The target is phosphoribosylformylglycinamidine synthase subunit PurS, and every structure and binding effect described here is computed, not measured.

Target sequence: MARVVVNVMPKTEILDPQGQAVLRALGRIGVNGVRDVRQGKRFELDVDGSVSDEELDRLASTLLANTVIEDYDVVAERADDSDATPVTSTSANEGAN

Starting design, the first template: SDSDLSEEEIEEIIEIFEKNNRSELGSLDSYVAYLIKENGELTEEEYKKYKIHLEGYKIYSEKIRKVLRQ

A model of the two together, with the target as the first chain:
């Protein structure tokens, strides 16, 4: 079994209404030094060894990310006898919620 | 192929995706309304980004329906 993390973020040039709502709320609570907020999604998958890198990319690009407006990365974590390697991007993953 | 999901279960899954999609569209519309209120109108760049966003949600919704109903 392997752990795979899919991180999904709005493209940098796309409107991010949720991030903007958070940014505006921070000012209301007195936090004034934050210049921008971008909000994304993290998916944590437990997969067996039969799932290929190509299948991981396909599930990310079809179901997990709206690729017109979002970017994603897929990072596979291996057991403690192997190196962790990003599958499609430079983002590192972390376990748990 | 090996899915034993009933038609009712497929519709429930589709509704979960569509509910999220509607929520995100609502947030987008609210933010666009805010920009218009603050600035009087959208800039040309903001309008282009808004159009791309709307099309993206439409394409994604159609893809999800196609994948899950087949």
């Amino acid at each position: 079994m392997a752990r795979v993390v899919v991180n999904v973020m709005p493209k940098t040039e796309i409107l991010d209404p949720q991030g903007q709502a958070v940014l505006r709320a921070l000012g209301r609570i007195g936090v004034n030094g934050v210049r921008d907020v971008r909000q994304g999604k993290r998916f944590e998958l437990d997969v067996d060894g039969s799932v290929s890198d190509e299948e991981l990319d396909r599930l990310a690009s079809t179901l997990l990310a709206n690729t017109v407006i979002e970017d994603y990365d897929v990072v596979a974590e291996r057991a403690d006898d192997s190196d962790a390697t990003p599958v499609t991007s430079t983002s590192a993953n972390e376990g748990a919620n | 192929s090996d899915s034993d999901l009933s038609e009712e279960e497929i519709e429930e899954i589709i509704e979960i995706f569509e509910k999220n999609n509607r929520s995100e569209l609502g947030s987008l519309d609210s933010y666009v309304a805010y920009l218009i209120k603050e600035n009087g109108e959208l800039t040309e760049e903001e309008y282009k980004k808004y159009k791309i966003h709307l099309e993206g949600y439409k394409i994604y919704s159609e893809k999800i329906r196609k994948v899950l109903r087949q």

What happens when the binder's first helix takes the mutation tyrosine 31 to isoleucine? The design ranks far lower than the template, which stays as it was. In the template, Tyr31 lies against Pro17 and Gln20 of the target. The model finds no settled position for Ile31, so its new contacts can't be read. Isoleucine is greasy but has neither the aromatic ring nor the hydroxyl of tyrosine, and that loss probably matters here.

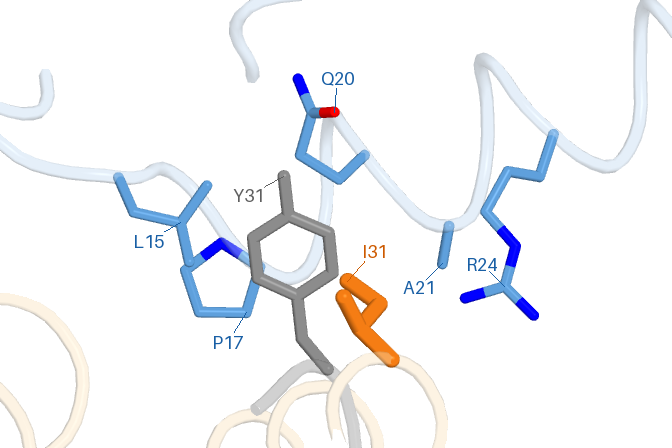
Tyrosine 31 to isoleucine in close-up, with the old side chain in gray, the new one in orange and the target's residues, among them Pro17 and Gln20, in blue. In every panel, a dashed line is a polar contact in that particular model; the discussion ignores those that don't recur across predictions.

How does the template respond to three mutations at once: phenylalanine 17 to glutamine and tyrosine 31 to arginine on the first helix, and isoleucine 59 to valine on the second? This design also ranks far lower, and none of the three is kept. The template's Phe17 only grazes the target's Leu63, and Ile59 only grazes its Val68, while Tyr31 makes fuller contact with Pro17 and Gln20. None of the new side chains is placed reliably. Replacing an aromatic residue with a charged one at position 31 may be the costliest step, but the three came together and their effects can't be separated.

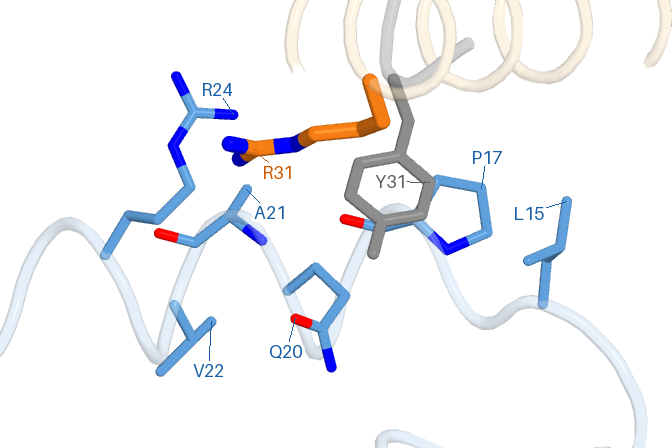
Tyrosine 31 to arginine, with the variant laid onto the earlier design's pose, near the target's Pro17, Gln20 and Arg24.

And if tyrosine 34 becomes glutamine, tyrosine 50 becomes aspartate and valine 67 becomes isoleucine? The result is again far below the template, which carries on unchanged. Of the three original residues, only Tyr34, on the first helix, has a substantial contact, against the target's Arg24. On the second helix, Tyr50 lightly meets Leu15 and Val67 lightly meets Leu63. The replacements have no dependable modelled positions. Two aromatic rings are lost at once, which may contribute, but no single mutation can be blamed.

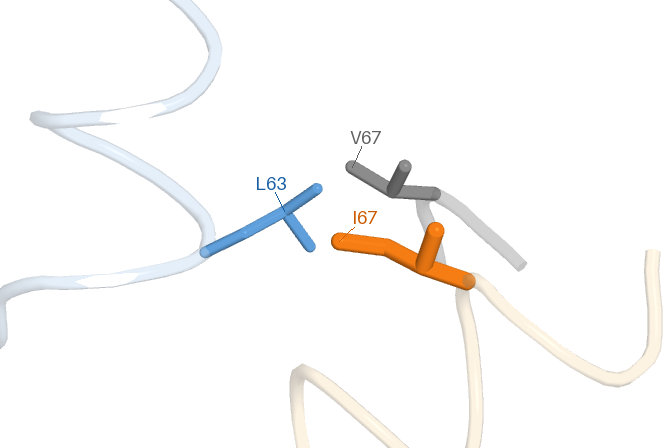
Valine 67 to isoleucine, close to the target's Leu63.

What about tyrosine 31 to histidine combined with two mutations on the second helix, histidine 53 to asparagine and tyrosine 57 to lysine? The design underperforms the template in silico, so all three original residues remain. Between them they cover a good deal of the target: Tyr31 meets Pro17 and Gln20, His53 meets Ile14, Leu15 and Ile69, and Tyr57 meets Ile69. The model is unsure where any of the new side chains goes. Asparagine and lysine are poorer partners for those nonpolar target residues, a likely part of the problem, though the share of each mutation is unknown.

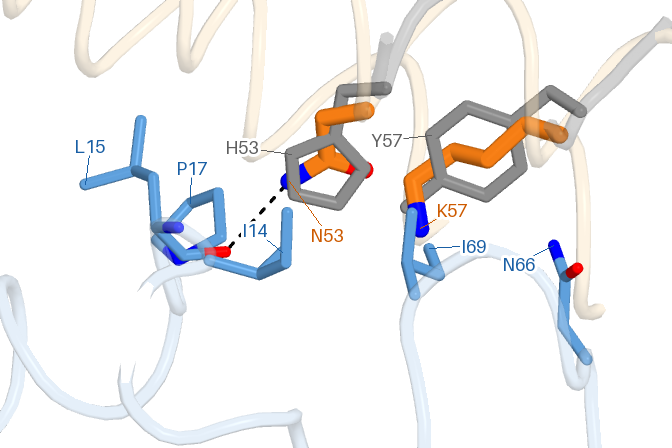
Histidine 53 to asparagine and tyrosine 57 to lysine, beside the target's Ile14, Leu15 and Ile69.

Does tyrosine 31 to phenylalanine, which removes only a hydroxyl, make a difference? It does: the design ranks lower, and tyrosine stays in the template. Yet Phe31 still lies against the target's Pro17 and Gln20, just as Tyr31 does, and the binder's Leu68 even gains a contact with Leu63. The listed contacts therefore don't explain the drop. The missing hydroxyl is the only chemical change, so it may contribute something the contacts don't show.

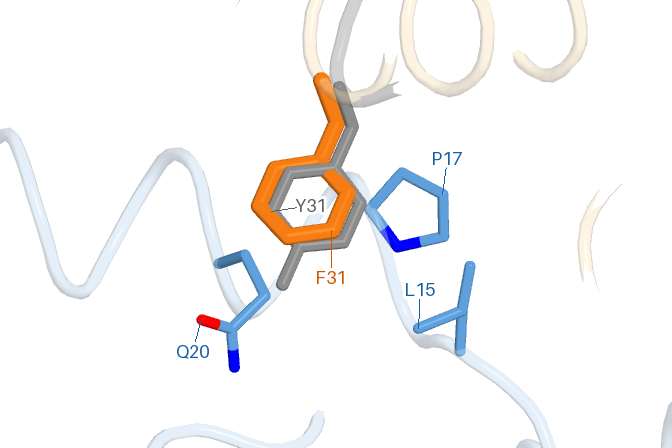
Tyrosine 31 to phenylalanine, with the target's Leu15, Pro17 and Gln20.

Could the first helix carry a bulkier nonpolar residue through leucine 28 to phenylalanine? The predicted answer is a lower rank, and the template keeps its leucine. Leu28 sits against Leu15 and Pro17 of the target. Phe28 has no position the model commits to, so whether it reaches them is uncertain. Both residues are nonpolar, which leaves the larger, flat ring as the plausible difficulty.

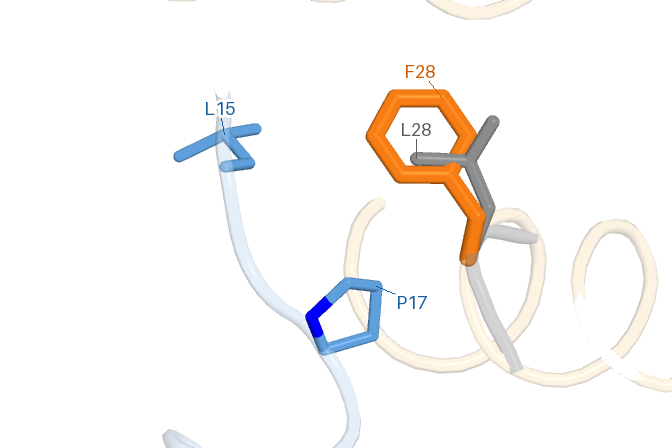
Leucine 28 to phenylalanine, next to the target's Leu15 and Pro17.

What does tyrosine 31 to asparagine do on its own? It underperforms the template in silico, and the mutation is dropped. Tyr31's contacts with the target's Pro17 and Gln20 give way to a side chain whose placement is unclear. Asparagine is polar but small and has no ring, so it probably can't cover the same surface.

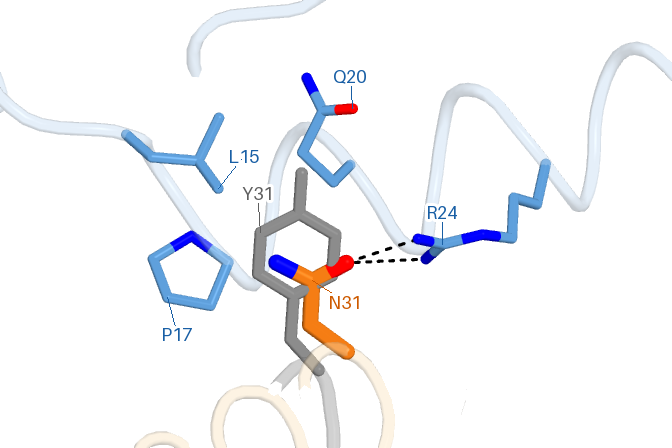
Tyrosine 31 to asparagine, near the target's Pro17, Gln20 and Arg24.

Is tyrosine 50, on the second helix, any better as leucine? No, the design ranks lower and Tyr50 is retained. This is hard to explain from the interface, because Tyr50 makes only a glancing contact with the target's Leu15, and Leu50 isn't confidently placed. The mutation removes a ring and a hydroxyl, but the contacts don't show why that should matter.

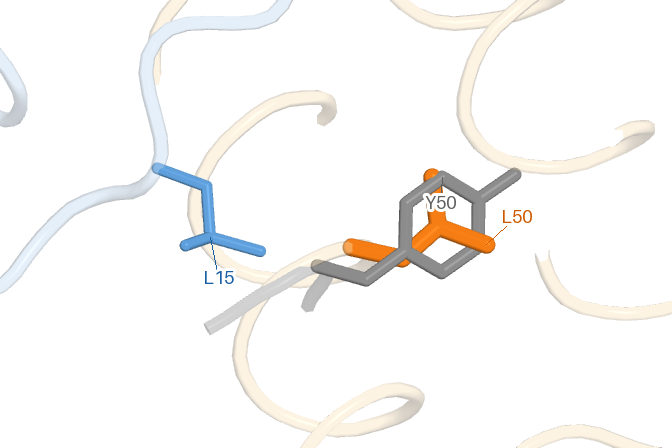
Tyrosine 50 to leucine, with the target's Leu15.

What follows from serine 27 to aspartate on the first helix? This design ranks higher and becomes the new template, so Asp27 is carried forward. Ser27 hydrogen-bonds to the target's Gln18. Asp27 keeps that bond and also rests against the same residue. Aspartate's larger side chain may allow the extra contact, although that contact alone need not account for the gain.

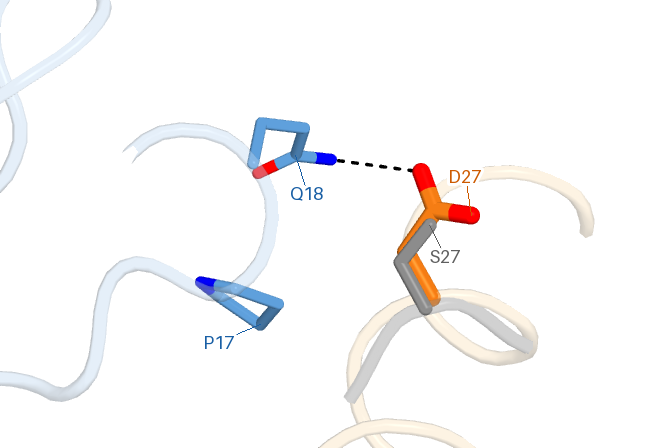
Serine 27 to aspartate, beside the target's Pro17 and Gln18.

How does the second helix of this new template take lysine 63 to proline? Badly, by the predictions: the design ranks far lower, and Lys63 stays. The lysine side chain hydrogen-bonds to the backbone of the target's Ser61 and lies along Thr62. Pro63 has no trustworthy modelled position. Proline tends to disrupt helices, so the damage probably goes beyond the loss of one side chain.

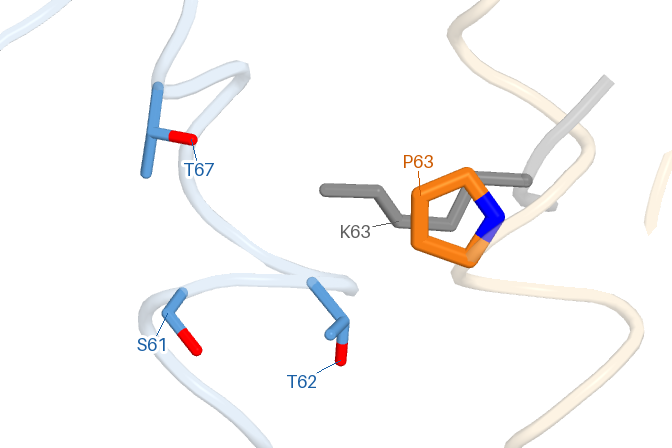
Lysine 63 to proline, near the target's Ser61, Thr62 and Thr67.

Can tyrosine 60 on the second helix be replaced by the much smaller asparagine? The design ranks about level with the template, and the mutation isn't adopted. Tyr60 hydrogen-bonds to the backbone of the target's Leu63 and touches both Leu63 and Asn66, whereas Asn60 keeps only the Asn66 contact. Elsewhere in the binder, Lys63 gains a hydrogen bond to the backbone of Ala65, and Val67 comes to rest on Thr62. These gains may offset what is lost.

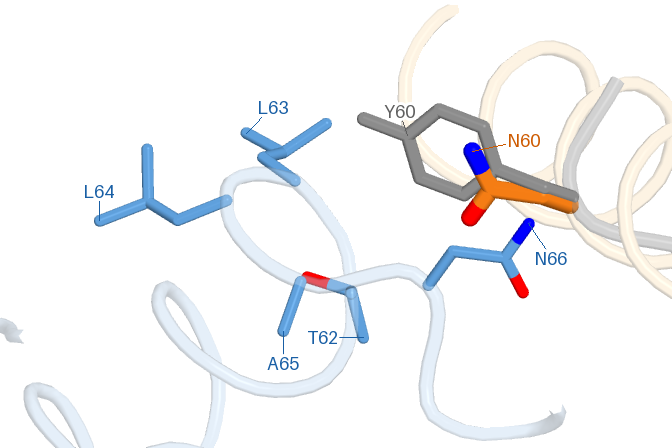
Tyrosine 60 to asparagine, with the target's Leu63, Ala65 and Asn66.

Does the charge at position 27 matter, if aspartate 27 is switched to lysine? The swap leaves the rank essentially unchanged, and the template keeps Asp27. Lys27 still hydrogen-bonds to the target's Gln18 but no longer rests against it. Glutamine is polar and uncharged, so it can plausibly pair with a side chain of either charge.

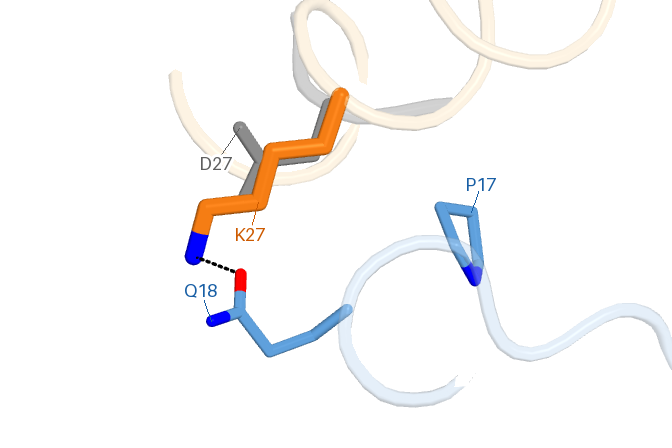
Aspartate 27 to lysine, near the target's Pro17 and Gln18.

What if lysine 63 keeps its positive charge but becomes arginine? The two designs rank about equally, so lysine remains. Arg63 preserves the hydrogen bond to the backbone of the target's Ser61 and the contact with Thr62, and it adds a hydrogen bond to the target's Thr67. The extra bond brings no clear predicted benefit. The shared charge and length of the two side chains probably explain why they behave alike.

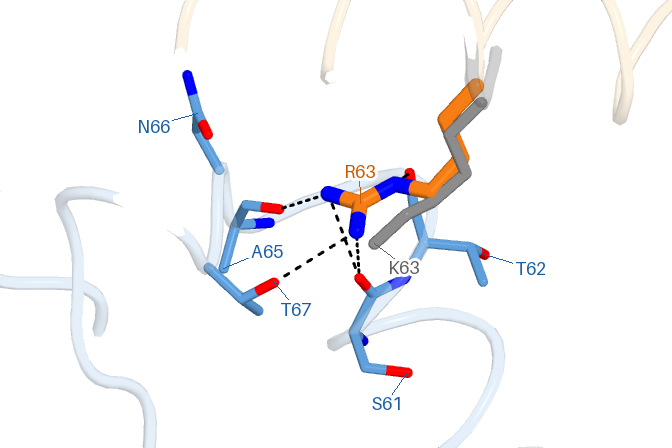
Lysine 63 to arginine, close to the target's Ser61, Thr62 and Thr67.

How does the second helix fare with tyrosine 57 to glutamine? This design ranks lower, and the template holds on to Tyr57. The tyrosine rests on the target's Ile69, but Gln57 gives that up for a faint touch on Asn66. His53 also loses its contact with Leu15. There are gains as well: the backbone of the binder's Asn20 and the side chain of its Asn21 both hydrogen-bond to the target's Lys41, and Asn21 also bonds to the backbone of Leu63. They evidently don't make up the difference, perhaps because polar glutamine suits nonpolar Ile69 less well.

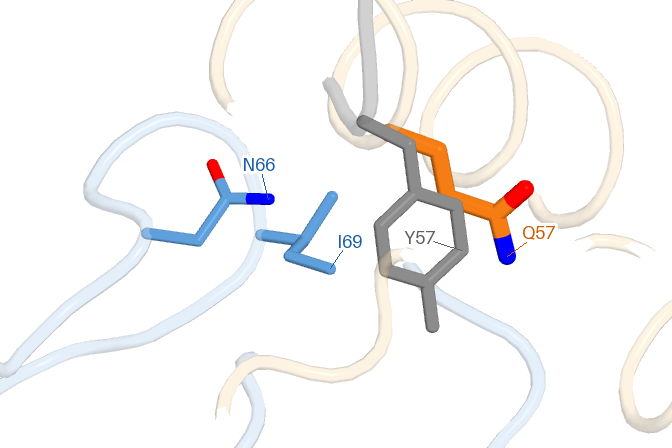
Tyrosine 57 to glutamine, with the target's Asn66 and Ile69.

Is the hydroxyl needed at position 34, where tyrosine becomes phenylalanine? Apparently not, since the design ranks about the same, though the template still keeps Tyr34. Both side chains lie against the target's Arg24. An aromatic ring can sit well against arginine's long, charged side chain, and both residues supply one.

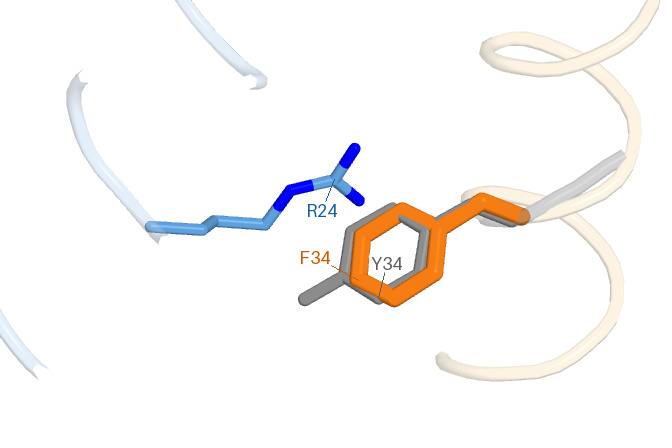
Tyrosine 34 to phenylalanine, beside the target's Arg24.

Would a larger residue help on the second helix, with isoleucine 52 to phenylalanine? The rank barely moves, and Ile52 stays in place. Ile52 brushes the target's Ile14, Val68 and Ile69, and Phe52 presses on all three more fully. Meanwhile, His53 loses its hydrogen bond to the backbone of Leu15. The larger ring's added contact may simply be balanced by that loss.

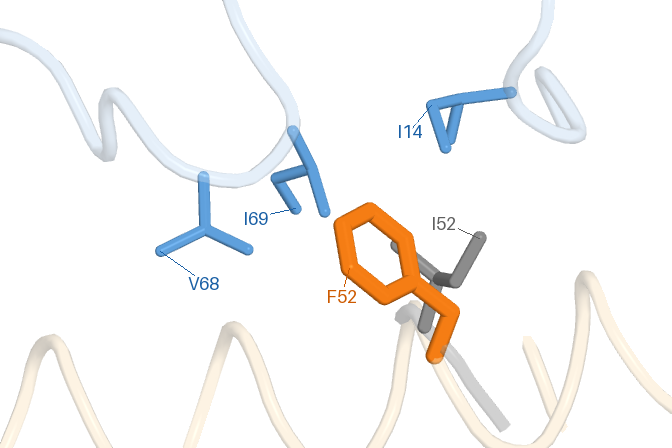
Isoleucine 52 to phenylalanine, with the target's Ile14, Val68 and Ile69.

What does histidine 53 to methionine change? It outperforms the template in silico and replaces it, so Met53 now joins Asp27. His53 touches the target's Ile14, Leu15 and Ile69 and hydrogen-bonds to the backbone of Leu15. Met53 holds the three contacts but gives up the bond, while the binder's Tyr31 gains a contact with Leu15. Methionine's flexible, nonpolar side chain is probably a better match for three nonpolar neighbors.

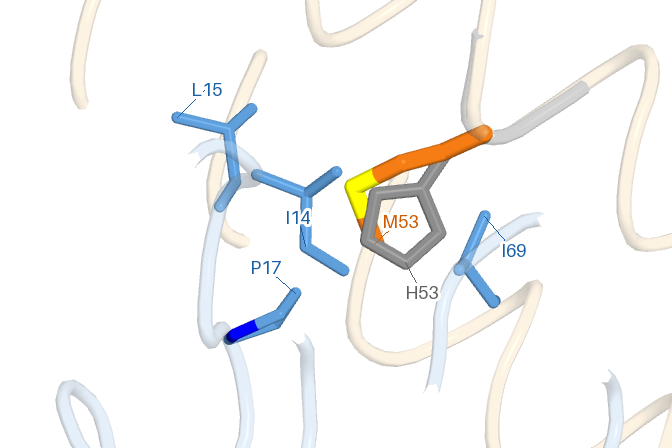
Histidine 53 to methionine, near the target's Ile14, Leu15 and Ile69.

What comes of combining glutamate 7 to aspartate on the first helix with tyrosine 47 to glutamate and lysine 49 to valine on the second? The trio ranks higher than the template, and all three mutations are carried forward. Positions 7 and 47 have no steady contact with the target before or after. Lys49 touches Glu13, Ile14 and Leu15, while Val49 keeps only the two nonpolar ones. Asp27 no longer rests against Gln18, and Leu28 loses Leu15. Valine may suit Ile14 and Leu15 better than a charged lysine does, but no design separates the three mutations.

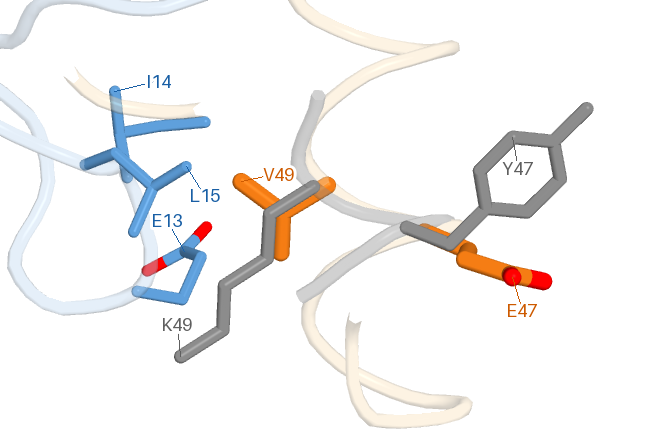
Lysine 49 to valine and tyrosine 47 to glutamate, with the target's Glu13, Ile14 and Leu15.

Which design is the overall best? It is this last one, which ranks far higher than the starting design in silico. It carries serine 27 to aspartate, histidine 53 to methionine, glutamate 7 to aspartate, tyrosine 47 to glutamate and lysine 49 to valine.

Final design: SDSDLSDEEIEEIIEIFEKNNRSELGDLDSYVAYLIKENGELTEEEEKVYKIMLEGYKIYSEKIRKVLRQ

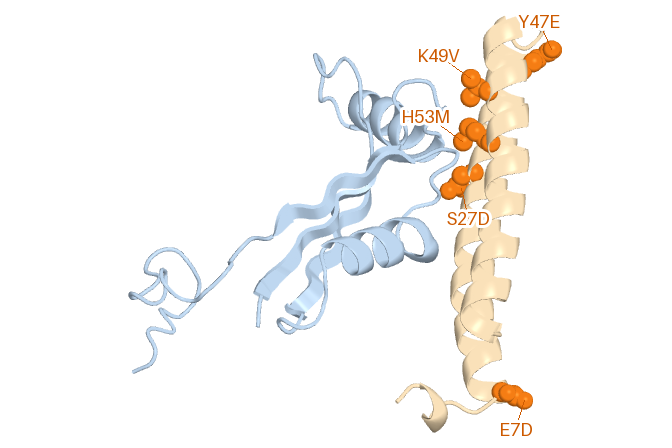
The whole final complex, with the target in pale blue, the binder in pale orange and the side chains that differ from the start as orange spheres.

What, then, does this target want from a binder? The predictions favor a nonpolar patch on the second helix, facing the target's Ile14, Leu15 and Ile69. Methionine does well at position 53 and tyrosine beats glutamine at 57. Valine at 49 fits the same pattern, but it was tried only in company. Position 52 accepts isoleucine or phenylalanine.

On the first helix, position 31 calls for tyrosine specifically. Isoleucine, asparagine and even phenylalanine all rank lower there, so an aromatic ring alone isn't enough. Leucine is favored over phenylalanine at 28, against Pro17. An aromatic residue suits position 34, beside Arg24, with or without a hydroxyl. At 27, a side chain that can hydrogen-bond to Gln18 is the common thread: aspartate ranks above serine, and lysine about level with aspartate.

Near the end of the second helix, position 63 takes lysine or arginine, while proline is the clearest thing to avoid. Position 60 is more forgiving, since asparagine roughly matches tyrosine. Tyrosine is also better kept than changed to leucine at 50, for reasons the contacts don't reveal. One untested spot remains: the binder's Glu24 sits close to the target's Glu70, and two like charges so near each other are generally unfavorable.